# Side-chain changes in a minibinder against Schistocerca calpain-11-like

The target was the calpain-11-like protein from Schistocerca, possibly a single domain of it.

Target sequence: MLPAQGDVKPFKENQIYEELQEQCLKNGCNFEDPEFPACASSLAVATRGLNIEWKRPKDITNGAVFFMDASPSDVIQGDLDDCWFLAPAAFLTQKPDLFSFVVPSNQDIESGILHFRFWQEDEGLWVDVVIDDRLPAQQDEITGNWNLIYARPGQDQQYWCPLLEKAFAKLNESYNNLNGANVSEGLQCLTSYKCQEVEIYEDNLNEILNVITEGGKNGSFMGFNVKHTSPEFRRRHIYTIGEVYHDDSDGTCWLKIQGASDSFAGSIGLDTRTPPSELSAENELWLPVDEFCGIGEILFVSHS

Starting binder: MDIEKLYKRFLKKKQIQGLEELAEKISEEEFREEAEKYLEEYSEVDWDEVAEDMVFYQVVELIFDVIERQ

Here is the predicted structure of the unmutated complex.
Amino acid sequence: MLPAQGDVKPFKENQIYEELQEQCLKNGCNFEDPEFPACASSLAVATRGLNIEWKRPKDITNGAVFFMDASPSDVIQGDLDDCWFLAPAAFLTQKPDLFSFVVPSNQDIESGILHFRFWQEDEGLWVDVVIDDRLPAQQDEITGNWNLIYARPGQDQQYWCPLLEKAFAKLNESYNNLNGANVSEGLQCLTSYKCQEVEIYEDNLNEILNVITEGGKNGSFMGFNVKHTSPEFRRRHIYTIGEVYHDDSDGTCWLKIQGASDSFAGSIGLDTRTPPSELSAENELWLPVDEFCGIGEILFVSHS
Amino acid sequence: MDIEKLYKRFLKKKQIQGLEELAEKISEEEFREEAEKYLEEYSEVDWDEVAEDMVFYQVVELIFDVIERQ
Repeated sequence: MLPAQGDVKPFKENQIYEELQEQCLKNGCNFEDPEFPACASSLAVATRGLNIEWKRPKDITNGAVFFMDASPSDVIQGDLDDCWFLAPAAFLTQKPDLFSFVVPSNQDIESGILHFRFWQEDEGLWVDVVIDDRLPAQQDEITGNWNLIYARPGQDQQYWCPLLEKAFAKLNESYNNLNGANVSEGLQCLTSYKCQEVEIYEDNLNEILNVITEGGKNGSFMGFNVKHTSPEFRRRHIYTIGEVYHDDSDGTCWLKIQGASDSFAGSIGLDTRTPPSELSAENELWLPVDEFCGIGEILFVSHS
Repeated sequence: MDIEKLYKRFLKKKQIQGLEELAEKISEEEFREEAEKYLEEYSEVDWDEVAEDMVFYQVVELIFDVIERQ
């Protein structure tokens, strides 16, 4: 159930989105956030030698927009170890009412001010985080183009995801503080959902199958990490289970794996059985559950 | 494949991630050795036909795991 508008607390007491936007429009200026400034302190890493500049989307991309249409493919990770947040963000695109609450789609990047909502478990409430739209970028030495160093813009030059990531960095005091956390925390912050964590090992295959089957029926977030890096899977990444297929003819169960969708990962070094012909094979990775249990470390399944 | 380019990119990425000190524990020569070992282990792959970003991510993850085990 979505919270009432009056139940959302400003993250910074004196930063009310509507008031700040009105001031920017009245003054004919773009917002510059004094609480999360466009400088090295907001990154919290050494920037010497990196040639980083903070750019507004309109200064990077002709036709940059905040939002047009949300899909998981619009979530593109950059040089930050925050897939624990970005995988839940991709899942969120499949929950339209909650997505629109967390990422208000009526926002306009022309004023350079955005706001986003995050769940604060310790306080039992949602907070509204206001940011300016200045994003850290580096210039490509060959082309001279500016590219974001963290999350990238999505299809049709949509900037909602890079800006959501910035708002989350502000909530956590810096971009550097987003490196390496539990996916359950990212999911909770975007949805208020609880997350069940189940260790994956060979002798609990039936438990894993039951959890995944029920999660699929419920439309749950279903993520996992892997034990070891290989050409197919990176240990420092979160993958998701998109679909579950039960082959009644022989009792096998197949899992559609997402997040390994670059053209390379699914065909190299992974010795997998051929999935049933009913399943789409081109550009899709399907694993039987026994092979999945050989590579996975922890399974994360959401409960609303 | 240009290992020197990969090494420089690795150092920049780890700097942005706040892991500069840990990343500097491996020299360019040690990085080259580990990278070439990995590419040879999967020699059935035509690495020259693979996108540079893909090679980077595969090699960097392996090498950082090696550093952490030290």

All structures and binding effects described here were computed, not measured.

## I16A and G18L

Binder Ile16, in helix 1, rested against target Tyr150, while Gly18 in the following loop grazed target Val45 and Asn176. Carrying I16A and G18L, the binder was predicted to bind worse than the starting design, which remained the incumbent. The mutant could not be placed reliably on the target, so lost packing at 16 and crowding at 18 were only possible explanations.

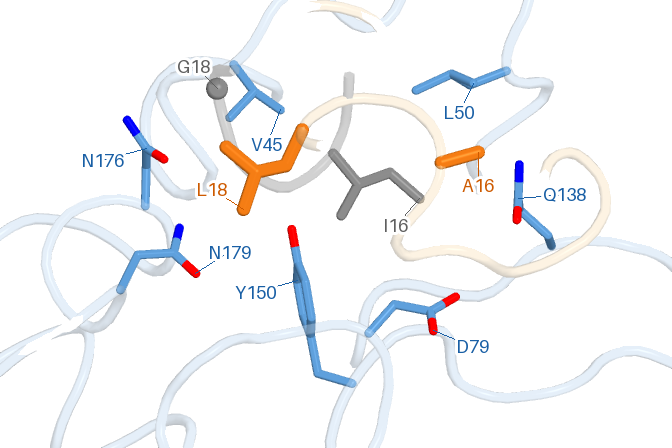
I16A and G18L laid onto the earlier pose near target Val45, Tyr150 and Asn176, with old side chains gray, new ones orange and target residues blue. These views use one predicted model apiece and draw its polar contacts as dashes; the description keeps to bonds found in a majority of the models.

## K12V and L19Q

Binder Lys12, in helix 1, lay against target Leu50; Leu19, in helix 2, had no lasting contact. Under K12V and L19Q, the modelled interface became much stronger, and this mutant became the incumbent. Val12 kept the contact with target Leu50, and Gln19 brushed target Asp81. Valine may suit a leucine neighbour better than a charged lysine does, and glutamine may suit polar surroundings, but neither change was tested alone.

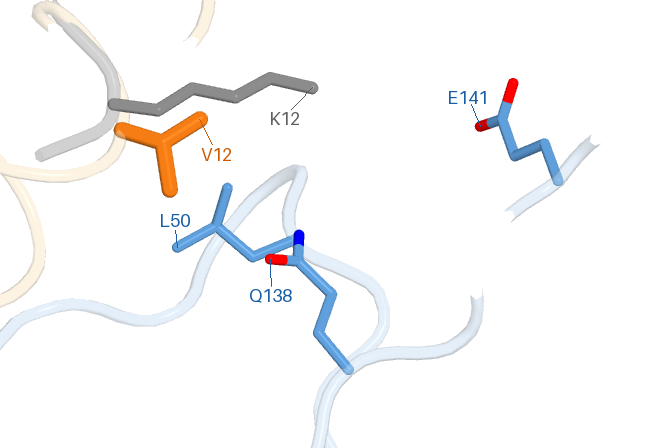
K12V with target Leu50, Gln138 and Glu141.

## Q15A, V45E and Q58D

Binder Gln15 hydrogen-bonded to the target backbone at Ala46 and Arg48, and Gln58, in helix 4, did so at Ser230 and Pro231. The binder's loop residue Val45 sat against target Ile268 and Leu270. When Q15A, V45E and Q58D were made, the predicted outcome was a steep decline in binding. No dependable pose emerged. Removing hydrogen-bonding amides while putting a charge beside a hydrophobic patch could have been responsible.

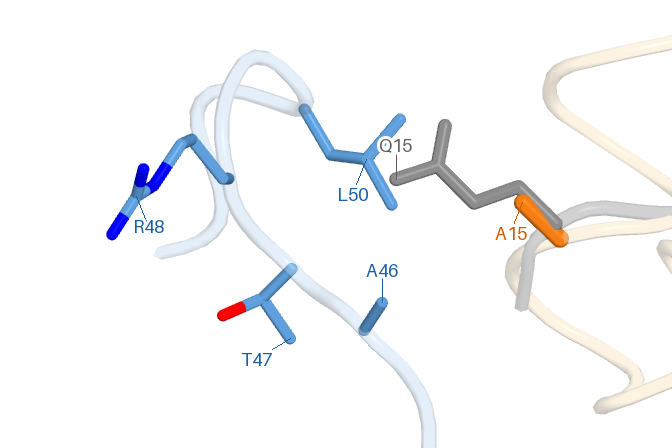
Q15A with target Ala46, Arg48 and Leu50.

## M54R, F56Y and F64E

Along binder helix 4, Met54 contacted target Ser263 and Phe264, Phe56 skimmed target Asp79, and Phe64 leaned on target Arg236. Between the incumbent and the M54R, F56Y, F64E mutant, neither was predicted to bind better, so the incumbent stayed.

Arg54 hydrogen-bonded to the target backbone at Pro231 and Ser263, while Tyr56 remained marginal. Glu64 formed a salt bridge with target Arg236 but also approached the like charge of Asp81, so gains and costs may have cancelled.

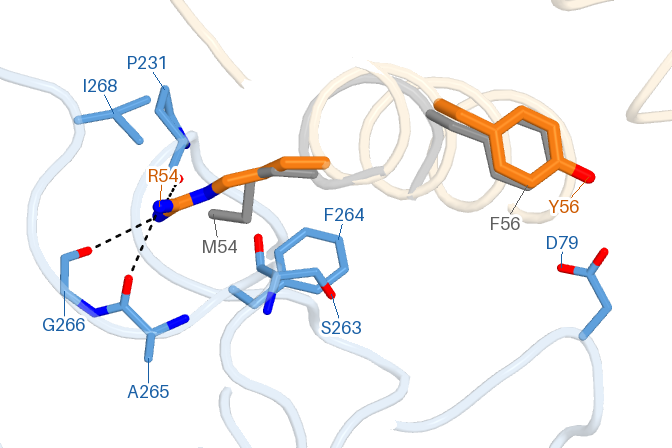
M54R and F56Y with target Asp79, Pro231, Ser263 and Phe264.

## K13R and Y42R

Binder Lys13 lay against target Asp79 and formed a salt bridge with Asp81; the binder's loop residue Tyr42 touched target Pro231. The K13R, Y42R mutant was expected to bind less avidly than the incumbent and was dropped. Arg42 still reached the proline. Arg13 paired with target Asp79 but came close to Arg234, suggesting some repulsion, and binder Glu61 lost contacts with target Arg234 and Arg236.

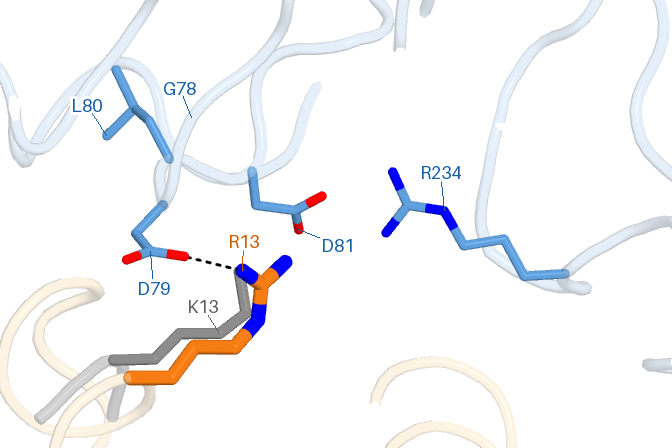
K13R with target Asp79, Asp81 and Arg234.

## Y38F and D65E

Binder Tyr38, in helix 3, lightly touched target Thr229 through Pro231, and Asp65, in helix 4, formed salt bridges with target Arg235 and Arg236. Introduced into the incumbent, Y38F and D65E produced no net change in predicted binding and were not kept. Phe38 settled against target Pro231. Glu65 retained the bridge to target Arg235 and hydrogen-bonded to Thr229, but both it and binder Glu68 lacked a bridge to Arg236, perhaps an even trade.

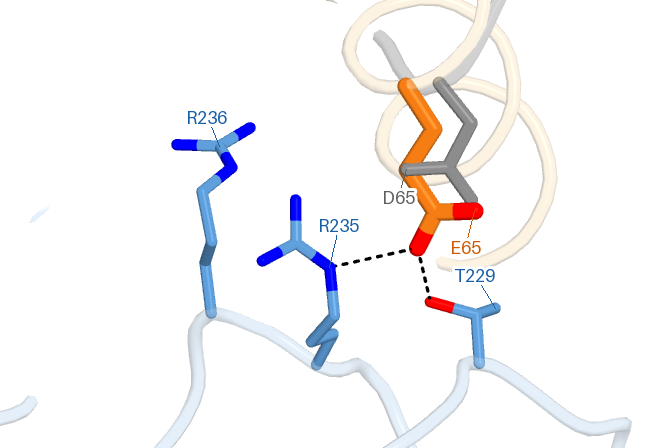
D65E with target Thr229, Arg235 and Arg236.

## D53N and F56I

Binder Asp53, in helix 4, formed a salt bridge with target Arg152, while Phe56 only just reached target Asp79. With D53N and F56I, the binder was predicted to bind worse than the incumbent. Neither new residue held a contact, and binder Gln17 and Glu61 also lost interactions. Neutralizing the aspartate was a plausible cause, though a β-branched isoleucine might also have unsettled the helix.

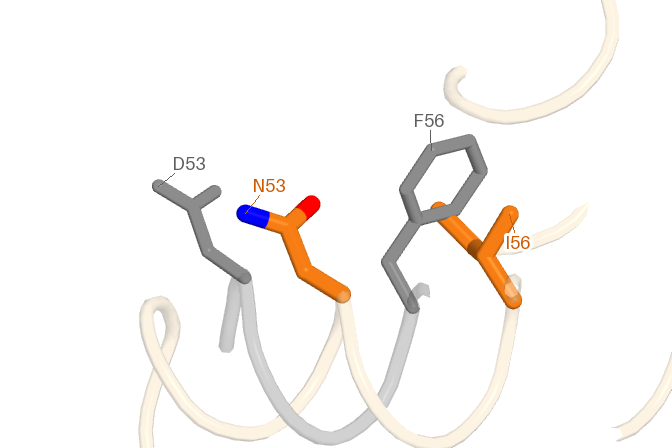
D53N and F56I, with the old binder laid onto the new pose and no target residue near enough to draw.

## Y38F and M54Y

Binder Tyr38 sat at the fringe of target Thr229 through Pro231, and Met54 rested on target Ser263 and Phe264. Under Y38F and M54Y, the computed interface grew stronger, and both changes were carried forward.

Phe38 pressed against target Ser230 and Pro231. Tyr54 hydrogen-bonded to the target backbone at Pro231 and Glu232 while contacting Ala265 and Ile268. Since Y38F had brought no gain alongside D65E, tyrosine's combination of ring and hydroxyl looked the likelier contributor, although M54Y was never isolated.

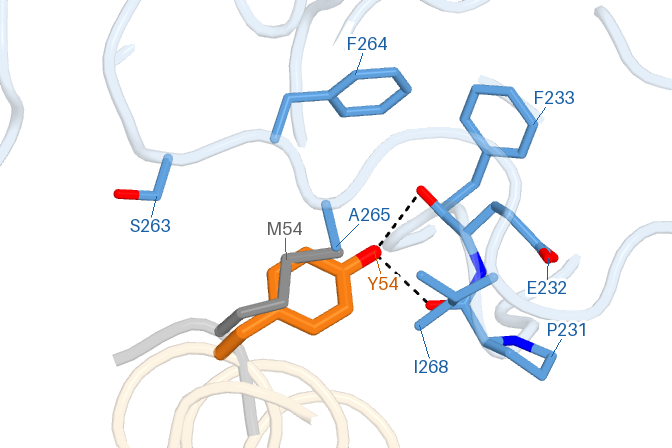
M54Y with target Pro231, Glu232, Phe264 and Ile268.

## K13G and E68W

Binder Lys13 contacted target Asp79, and Glu68, near the end of helix 4, paired with target Arg235 and Arg236. After K13G and E68W were made, the predicted outcome was a decline from the incumbent. Neither replacement kept a stable contact, and binder Gln17 lost its hydrogen bond to target Asp81. Each change removed a charge that complemented the nearby target surface, which probably mattered.

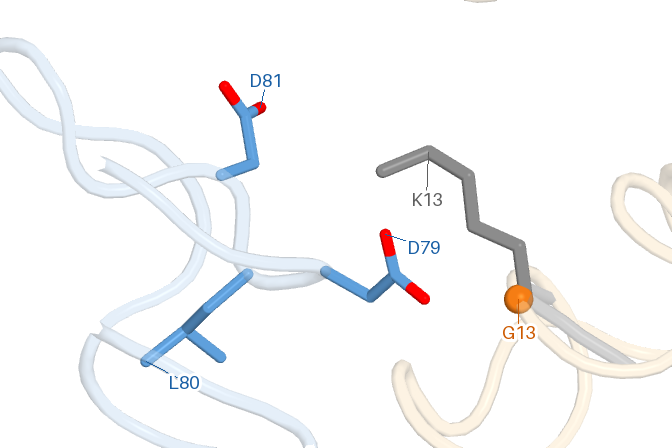
K13G with target Asp79, Leu80 and Asp81.

## Q15G and E61D

Binder Gln15 bonded to the target backbone at Ala46 and Arg48 and touched Leu50. Binder Glu61 lay among target Thr229, Arg234 and Arg236, forming a salt bridge with the last. Of the incumbent and the Q15G, E61D mutant, neither came out ahead in the prediction, and the incumbent was retained.

Gly15 made only glancing contacts, while Asp61 hydrogen-bonded to target Thr229 and the backbone of Arg235 and Arg236. Either the glutamine was dispensable or the shorter residue at 61 made up for it.

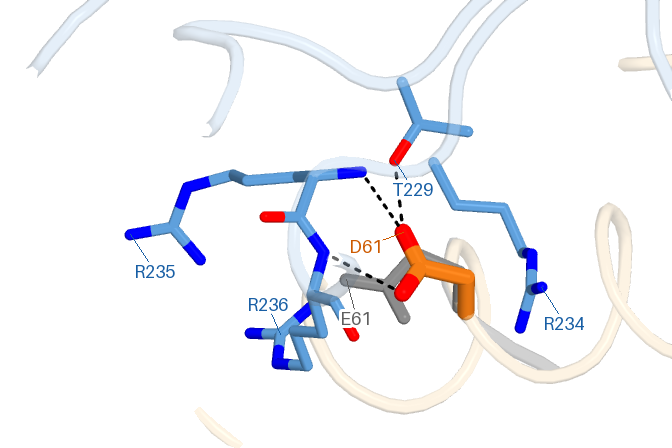
E61D with target Thr229 and Arg234 through Arg236.

## E44R, E61S and L62V

Binder Glu44, in a loop, and Leu62, in helix 4, had no persistent contacts, whereas Glu61 engaged target Thr229, Arg234 and Arg236. The E44R, E61S, L62V mutant was expected to bind more avidly than the incumbent and replaced it.

Ser61 hydrogen-bonded to target Thr229 and the Arg235 backbone, and its own backbone bonded to Arg236. Val62 now met target Thr229, while Arg44 stayed clear of the interface. Smaller side chains may have let the helix fit this target loop more closely, outweighing the lost salt bridge.

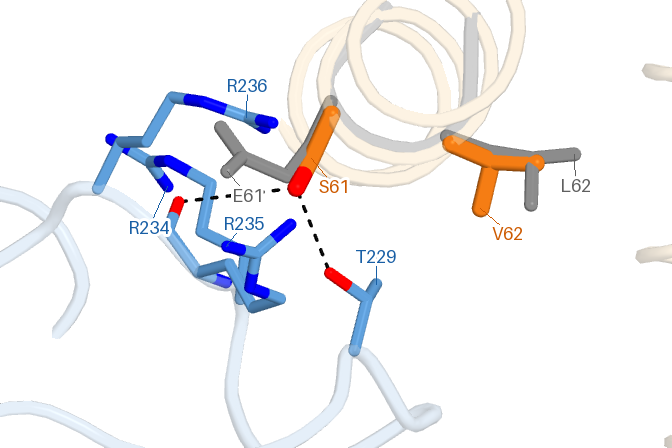
E61S and L62V with target Thr229 and Arg234 through Arg236.

## Q17S, G18Q and E68Y

Binder Gln17 hydrogen-bonded to target Asp81 and Asn179, Gly18 grazed target Val45 and Asn176, and Glu68 bridged to target Arg235 and Arg236. Introducing Q17S, G18Q and E68Y into the incumbent produced a loss in predicted binding. Gln18 gained a hydrogen bond to target Asn176, and new salt bridges appeared elsewhere. However, Ser17 scarcely reached the target and Tyr68 merely leaned on target Arg236, so the lost polar interactions apparently counted for more.

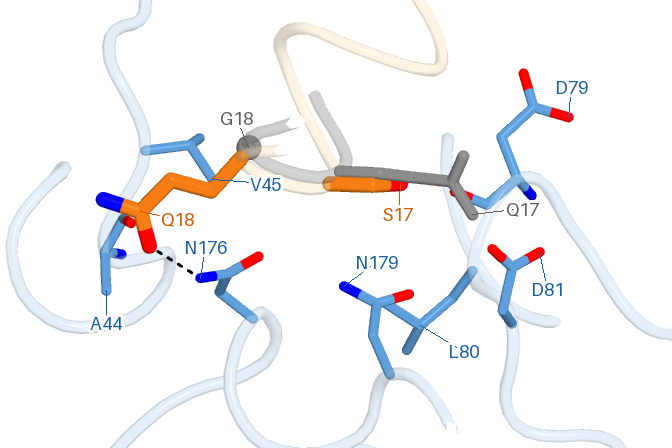
Q17S and G18Q with target Val45, Asp81, Asn176 and Asn179.

## W47M and D65Y

The binder's loop residue Trp47 rested on target Pro231, and Asp65 paired with target Arg235 and Arg236. Carrying W47M and D65Y, the binder was predicted to bind far worse than the incumbent. Both positions lost steady contact, and binder Val45 and Ser61 gave up interactions too. Losing ring-on-proline packing together with charge pairing probably loosened the hold on this whole target loop.

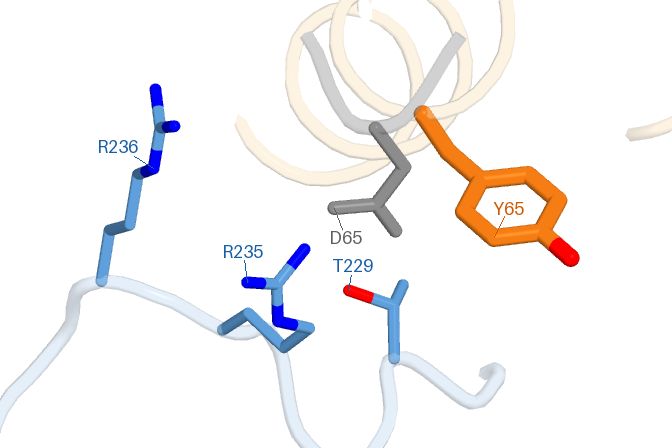
D65Y with target Thr229, Arg235 and Arg236.

## G18L, Q19T and V62H

Binder Gly18 lightly touched target Val45 and Asn176, Gln19 brushed target Asp81 and Asn179, and Val62 sat against target Thr229. Under G18L, Q19T and V62H, the modelled interface became much weaker than the incumbent's.

Leu18 reached target Val45, but Thr19 disengaged and His62 hardly met the threonine. The backbones of binder Ile16 and Gln17 lost their hydrogen bonds to target Tyr150 and Asn179. Glycine may permit a turn that positions this segment, and histidine may have been too bulky at 62.

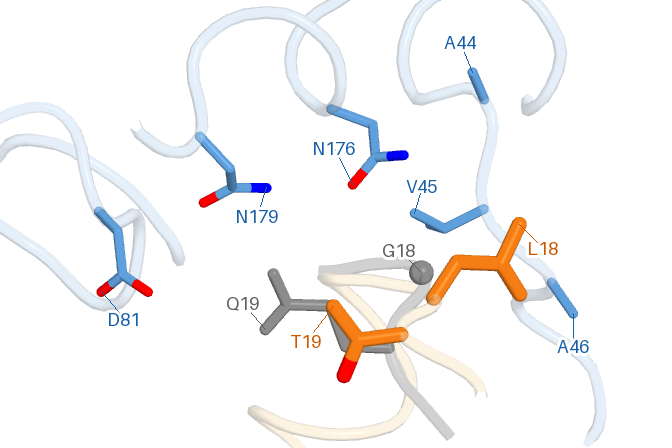
G18L and Q19T with target Val45, Asp81, Asn176 and Asn179.

## Y42I and Y54V

Binder Tyr42 contacted target Pro231, while Tyr54 bonded to the target backbone at Pro231 and Glu232 and lay against Phe264. With Y42I and Y54V made, the computed outcome was a large decline from the incumbent. Ile42 kept the proline contact, but Val54 only skimmed the target, and binder Val45, Gln58 and Val62 lost interactions. Valine's short reach and lack of a hydroxyl offered a likely explanation, though Y42I could have contributed.

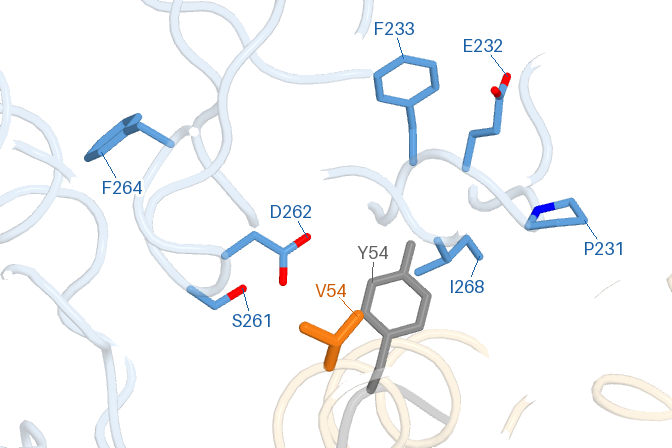
Y54V with target Pro231, Glu232, Phe264 and Ile268.

## Q15M, V45E and E68Q

Binder Gln15 bonded to the target backbone at Ala46 and Arg48, binder Val45 touched target Pro231 and Ile268, and Glu68 paired with target Arg235 and Arg236. Of the incumbent and the Q15M, V45E, E68Q mutant, the better predicted binder was the incumbent, by a wide margin.

Met15 retained only the contact with target Leu50, and Glu45 and Gln68 held none. Because glycine had been tolerated at 15 alongside E61D, suspicion fell more on the lost hydrophobic contact and salt bridges.

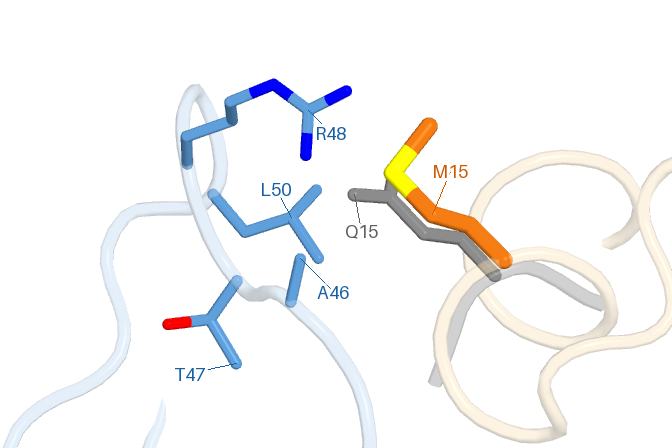
Q15M with target Ala46, Arg48 and Leu50.

## The resulting design and what the predictions favored

The best design carried K12V, L19Q, Y38F, E44R, M54Y, E61S and L62V. It was predicted to bind far better than the start, with a confidently modelled interface.

Final binder: MDIEKLYKRFLVKKQIQGQEELAEKISEEEFREEAEKFLEEYSRVDWDEVAEDYVFYQVVSVIFDVIERQ

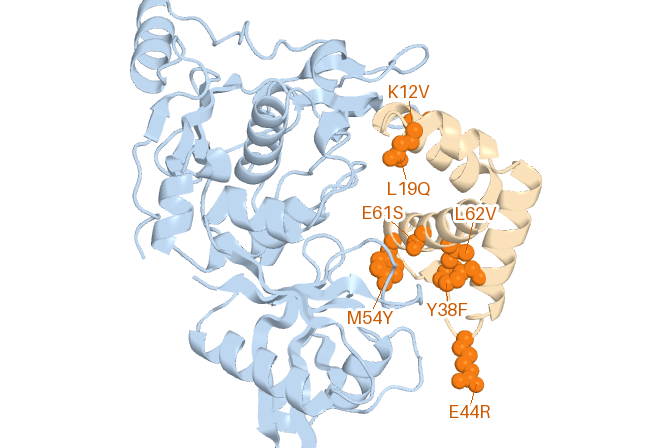
The whole final complex, with the target pale blue, the binder pale orange and side chains that differ from the start as orange spheres.

Because changes came in groups, the preferences at single positions remained inferences. Around binder helix 1, the predictions favored hydrophobic Val12 against target Leu50, Lys13 beside target Asp79 and Asp81, Ile16 by target Ile149 and Tyr150, and the Gln17 amide bonding to target Asp81 and Asn179, followed by glycine at 18.

The target loop from Thr229 to Arg236 held much of the remaining interface. Around its proline, the predictions favored aromatic or hydrophobic binder residues at 38, 42, 45 and 47, with Tyr54 and Gln58 reaching the target backbone. Compact Ser61 and Val62 suited target Thr229, and acids at binder positions 65 and 68 complemented target Arg235 and Arg236.

The predictions disfavored mutants that enlarged binder Gly18, replaced Lys13, put an acid at 45, shrank residue 54 to valine, or removed the negative charge at 53, 65 or 68.